Binder mutations at the surface of YbcJ

The target was the putative RNA-binding protein YbcJ from Escherichia coli.

Target sequence: MATFSLGKHPHVELCDLLKLEGWSESGAQAKIAIAEGQVKVDGAVETRKRCKIVAGQTVSFAGHSVQVVA

Starting binder sequence: MFEYVFELIEKGDKESIEEAAWVFLVNVDEAIKNEEDLKKAIFFSRVLIRLLKNTKSPQMRRRRRQIKRLYRRFKRRYRRLQ

Predicted structure:
Amino acid sequence: MATFSLGKHPHVELCDLLKLEGWSESGAQAKIAIAEGQVKVDGAVETRKRCKIVAGQTVSFAGHSVQVVA
Amino acid sequence: MFEYVFELIEKGDKESIEEAAWVFLVNVDEAIKNEEDLKKAIFFSRVLIRLLKNTKSPQMRRRRRQIKRLYRRFKRRYRRLQ
């Protein structure tokens, strides 16, 4: 499974993670995908586009997944 | 946003360049309000693509690829304005 490093950031918003990983073409498309229930955090659908994702969590969308690490 | 990205690029160390890519990717779509901003977005895309060319980080390679996608989209948008 690929990893997403937070680096110096304490968290990342879910919609920003999709943009940073290139899983969406735009921020608007990322927000729509999240609102429509297409994105899972730790195996459960997450619809909050600004949900804070921290180290230890897994995010998946459209056949892609990453484990978020410090 | 473009000003902060410029400052990070000028600092030029690896960590600053990686932060510039993060800030750019997260904010650029909302930062474009006119044709001049679109030109800046095209310019900074090109610069970041070059600066990240030799990154060994798989994560930064994925972000460089995403910046390349944005760059192509921004250029298409710019052509339509001409």

All structures and binding effects described here were computed; none were measured.

The first mutant changed binder Leu25, which rested against target Leu20 from helix 2, to Glu. In the starting design, which served as the baseline, this was predicted to be very unfavorable to binding. Glu25 still met Leu20, probably at the high cost of burying a charge against a hydrophobic side chain. Leucine stayed.

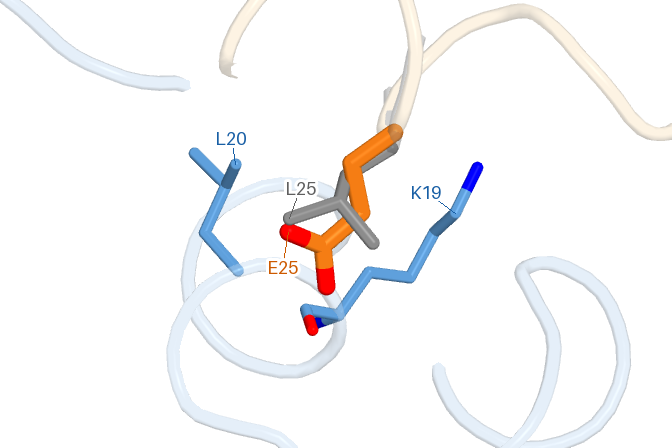
Leu25 to Glu, with the old side chain gray, the new one orange, and target Lys19 and Leu20 blue. Dashes in these pictures mark polar contacts in a single prediction; the text counts only contacts that most of the models share.

Binder Asp29, in helix 2, only grazed target Ser26 and Gly27 and was changed to Glu. The resulting binder was predicted to grip slightly more firmly and became the baseline. Glu29 lay against Ser26 and hydrogen-bonded to the Gly27 backbone, its extra methylene presumably supplying the reach.

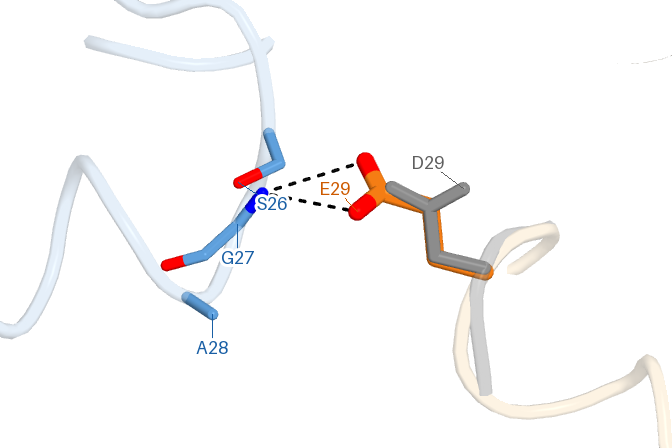
Asp29 to Glu, beside target Ser26, Gly27 and Ala28.

The next mutant combined Glu29 to His with Arg62 to His. Glu29 bonded to target Gly27, while Arg62, in helix 4, bonded to the target's Thr3 backbone and formed a salt bridge with its Glu21. Modelled engagement was weaker than the baseline's, so neither was kept. His29 and His62 bonded instead to the backbones of target Glu25 and Glu21, respectively. Losing the salt bridge may have mattered, but the two effects were not separated.

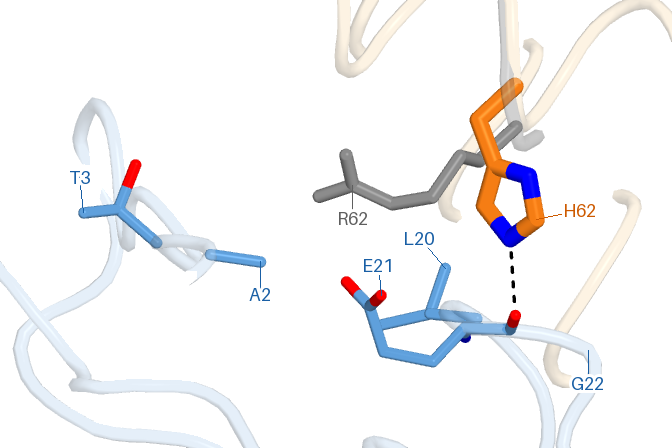
Arg62 to His, near target Thr3 and Glu21.

Arg63 to Phe and Arg73 to Thr came together in helix 4, where Arg63 touched target Leu20 and Arg73 bonded to the target's Glu25 backbone. Predicted binding strength rose, and this mutant became the baseline. Phe63 nestled against target Phe4 and Leu20, binder Trp22 gained contact with target Leu6, and Thr73 made no lasting contact. An aromatic ring plausibly suited this hydrophobic patch better than arginine, though the credit belonged to the pair.

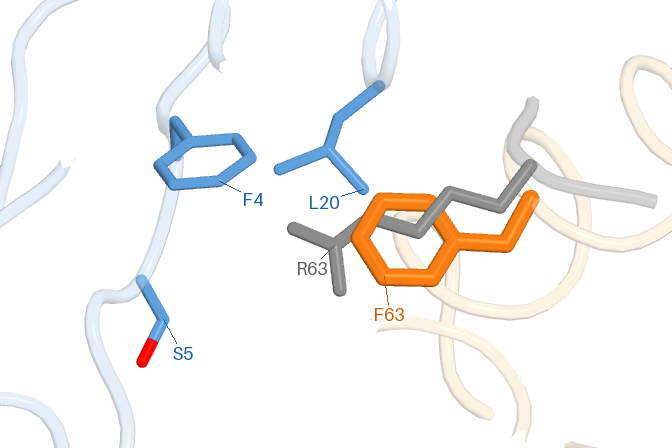
Arg63 to Phe, beside target Phe4, Ser5 and Leu20.

Trp22 to Tyr was paired with Gln66 to Ala. Trp22, in helix 2, contacted target Phe4, Leu6, His9, Val12 and Leu20; Gln66, in helix 4, met target Glu21 and Gly22. The pair appeared to matter little for predicted binding, and the baseline stood. Tyr22 retained His9 and Leu20, Ala66 hardly reached the target, and binder Arg69 gained a bond to the target's Gly22 backbone. A smaller ring may have preserved the essential packing.

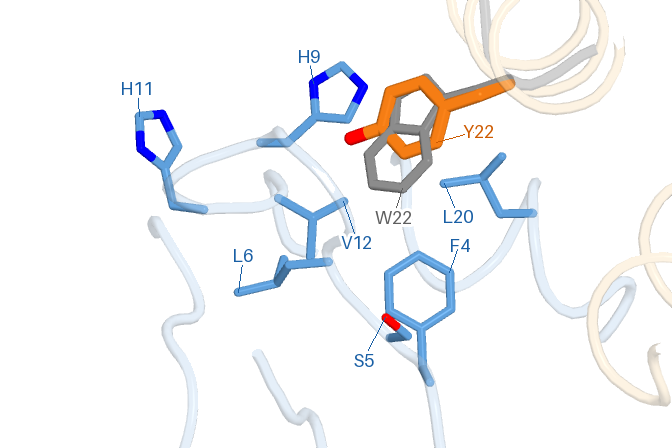
Trp22 to Tyr, among target Phe4, Leu6, His9, Val12 and Leu20.

Trp22 to Tyr was then combined with Val47 to Ala, at a helix 3 position without steady target contact. This mutant was expected to grip about as firmly as the baseline and was not adopted. Tyr22 again met target His9 and Leu20, Ala47 remained unengaged, and binder Glu29 gained a salt bridge to target Lys19. Tyrosine again looked an adequate substitute.

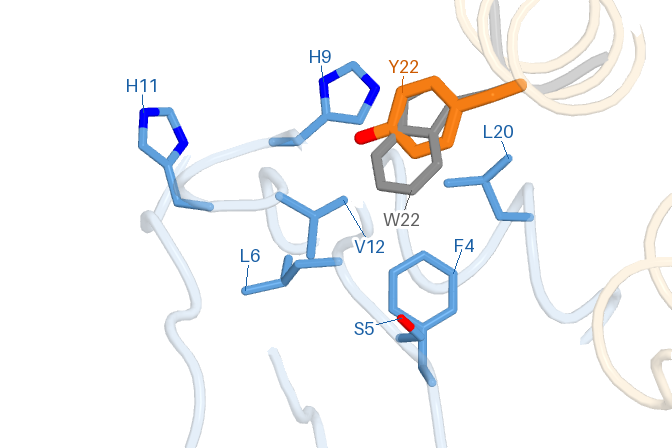
Trp22 to Tyr, with target Phe4, His9 and Leu20 nearby.

Trp22 to Gln placed a flexible amide where the ring had covered the target's hydrophobic patch. In the prediction, this mutant engaged far less strongly than the baseline and was dropped. Gln22 touched only target Leu20, suggesting that a polar chain could not replace a broad aromatic face.

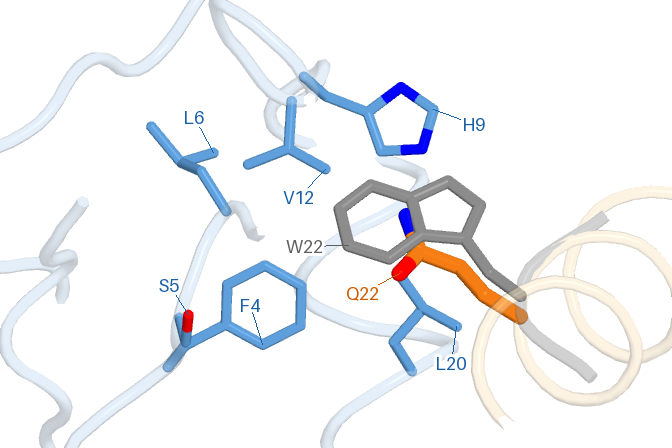
Trp22 to Gln, among target Phe4, His9, Val12 and Leu20.

Binder Glu15, which brushed target Lys8 from helix 2, was changed to Gln. Computed binding strength was roughly level with the baseline, which was retained. Gln15 had no persistent contact, so the original charge had probably contributed little.

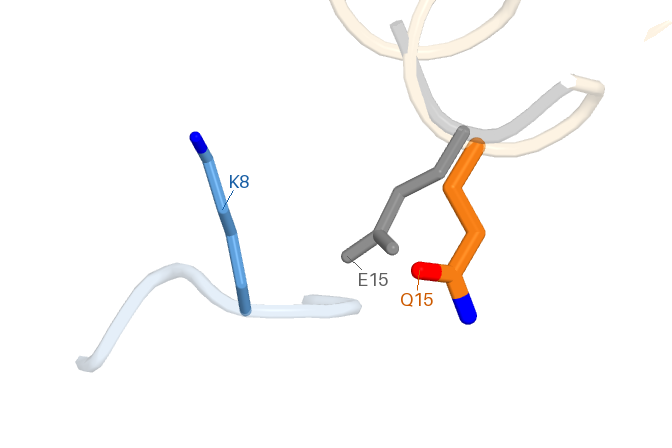
Glu15 to Gln, near target Lys8.

Trp22 to Thr replaced the ring spanning target Phe4, His9 and their neighbors with a short, branched side chain. This was predicted to be highly unfavorable to binding, and the baseline stood. Thr22 reached only target Leu20, and binder Glu29 lost its hold on target Ser26 and Gly27. Threonine was probably too small to cover the patch.

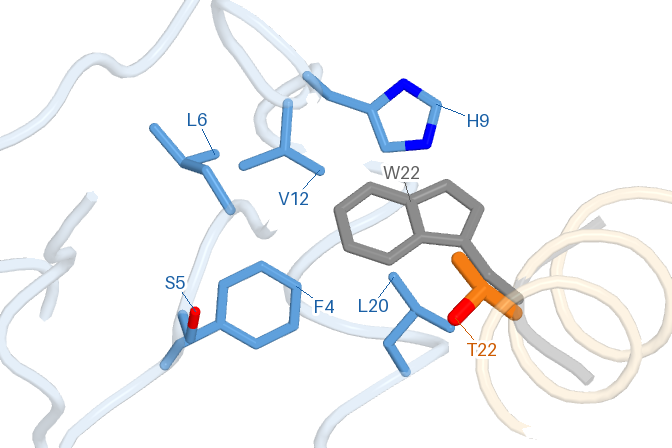
Trp22 to Thr, among target Phe4, Leu6, His9 and Leu20.

Phe63 to Leu came with Arg69 to Tyr, both in helix 4. Phe63 lay against target Phe4 and Leu20, while Arg69 held target Glu25 through packing, a backbone hydrogen bond and a salt bridge. The modelled grip was looser than the baseline's, and both were discarded. Leu63 merely skimmed Leu20, and Tyr69 kept only the packing against Glu25. Either loss could have contributed.

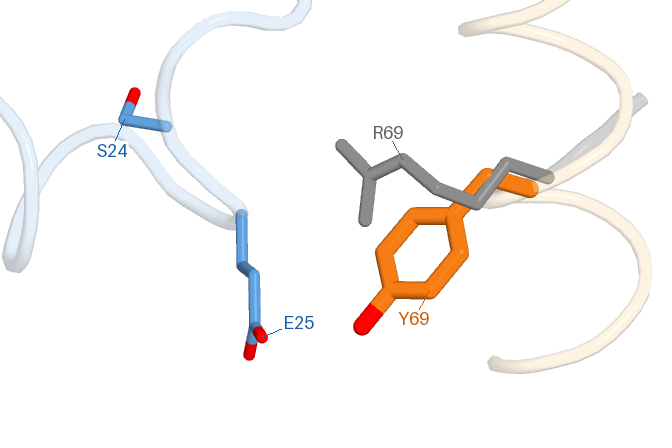
Arg69 to Tyr, beside target Ser24 and Glu25.

Binder Gln66, which sat against target Glu21 and Gly22, was changed to Arg. This mutant was predicted to engage slightly more strongly and became the baseline. Arg66 kept the Gly22 contact and bonded to the target's Glu25 backbone. A long, positive side chain may have suited this acidic neighborhood.

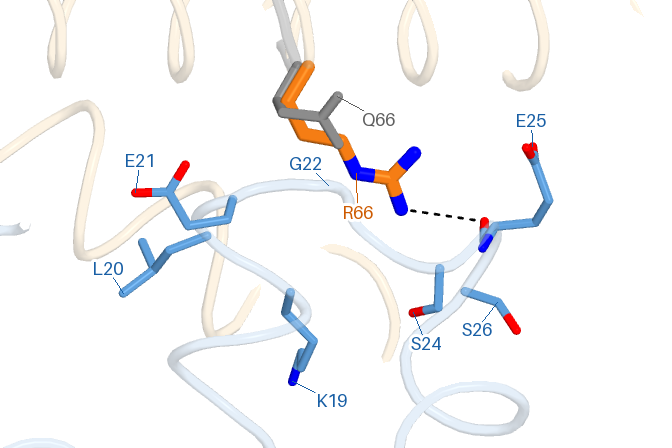
Gln66 to Arg, near target Glu21, Gly22 and Glu25.

Trp22 to Thr was next joined by Glu29 to Ser, altering the residues facing the target's hydrophobic patch and its Ser26 and Gly27. Predicted binding strength fell far below the baseline, and neither was kept. Thr22 touched only target Leu20, and Ser29 had no stable partner. Because Thr22 alone had caused a large drop, serine's share remained unknown.

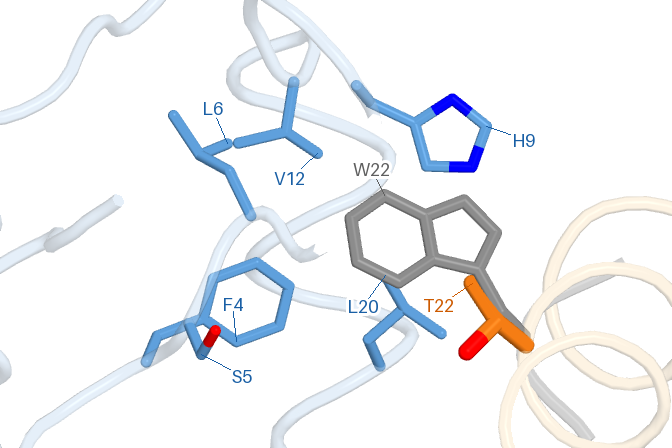
Trp22 to Thr, near target Phe4, His9, Val12 and Leu20.

Glu29 to Tyr altered just the residue that touched target Ser26 and bonded to Gly27. The computed effect on binding was strongly unfavorable, so the baseline kept glutamate. Tyr29 still touched Ser26 but lacked the hydrogen bond. Aspartate had also lacked it at little cost, so the contacts did not fully explain the drop; the ring's bulk or the missing charge might have mattered.

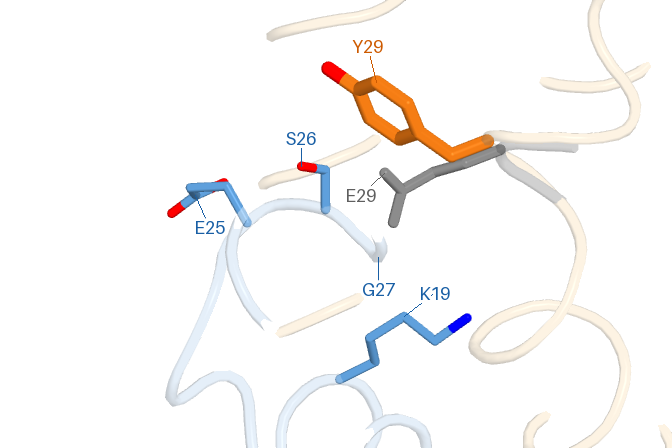
Glu29 to Tyr, beside target Lys19, Ser26 and Gly27.

Leu25 to Ile was paired with Arg66 to Val. Leu25 touched target Leu20, while Arg66 contacted target Gly22 and Glu25. Together they gave a slightly firmer predicted grip and entered the baseline. Ile25 lay against both Lys19 and Leu20 of the target, whereas Val66 made only glancing contact. Added hydrophobic packing may have offset arginine's lost hydrogen bond, though neither mutation was tested alone.

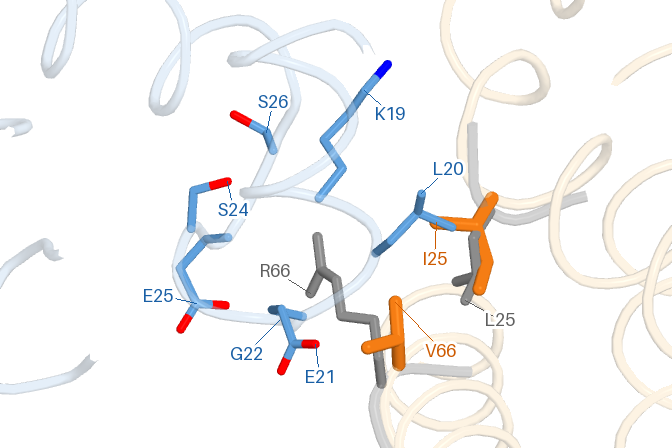
Leu25 to Ile and Arg66 to Val, near target Lys19, Leu20, Gly22 and Glu25.

Arg69 to Tyr was then tried alone. Arg69 bonded to the backbones of target Gly22 and Ser24 and formed a salt bridge with target Glu25. Modelled engagement was about as strong as the baseline's, and arginine stayed. Tyr69 simply leaned on Glu25, suggesting that those polar bonds added little, perhaps because water competed for them. This also pointed to Phe63 to Leu as the likelier cause of the earlier paired loss, although the baseline had since changed.

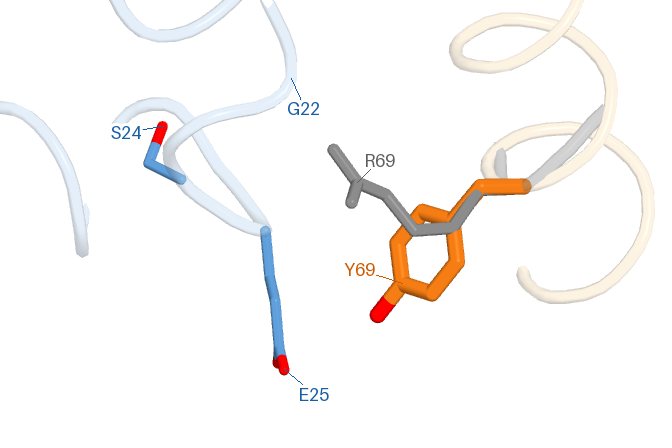
Arg69 to Tyr, beside target Gly22, Ser24 and Glu25.

Binder Ser45, in helix 3 and without sustained target contact, was changed to Ala. Predicted binding strength was about level with the baseline, which stood. Ala45 likewise stayed off the interface, which probably explained the indifference.

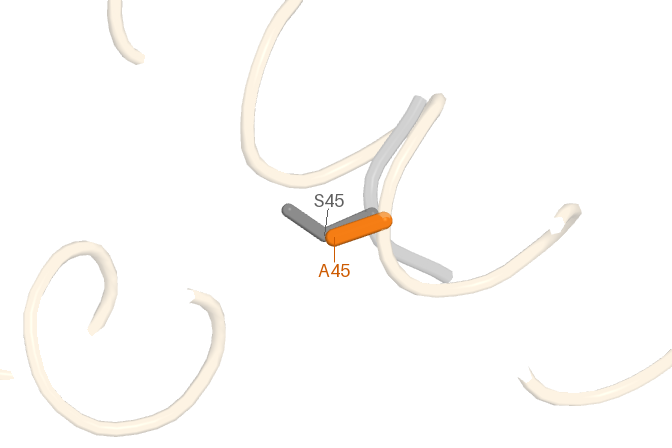
Ser45 to Ala, with no target residue close enough to draw.

The best design overall carried Leu25 to Ile, Asp29 to Glu, Arg63 to Phe, Gln66 to Val and Arg73 to Thr. It was predicted to bind far better than the starting design, with a confidently modelled interface.

Final binder sequence: MFEYVFELIEKGDKESIEEAAWVFIVNVEEAIKNEEDLKKAIFFSRVLIRLLKNTKSPQMRRFRRVIKRLYRTFKRRYRRLQ

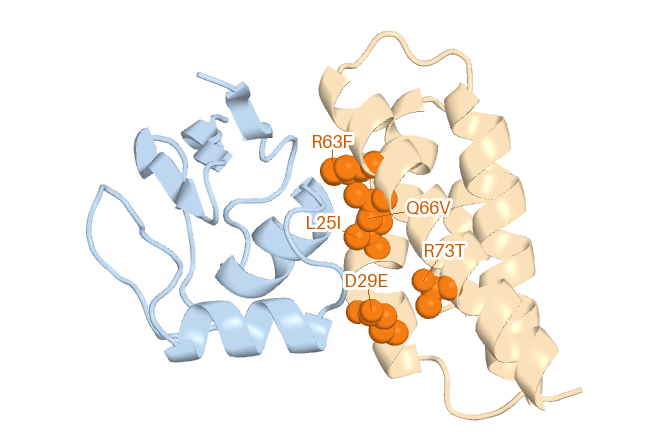
The final complex, with the target pale blue, the binder pale orange, and side chains that differ from the start as orange spheres.

The predictions favored a binder whose helices 2 and 4 covered target Phe4 and Leu20 with hydrophobic side chains. That meant an aromatic ring at binder position 22 (Trp, with Tyr apparently tolerated), Ile or Leu at 25, and probably Phe at 63. At position 29 they favored Glu, which reached the target's Gly27 backbone. Binder Arg62 retained its salt bridge to target Glu21, but was changed only in a pair. Binder Glu19, Val26, Glu30 and Gln59 also made contacts and were never varied, while positions 15, 45, 47, 66, 69 and 73 appeared tolerant of the changes tried. The predictions argued against a negative charge at 25, nonaromatic polar residues at 22, and tyrosine at 29.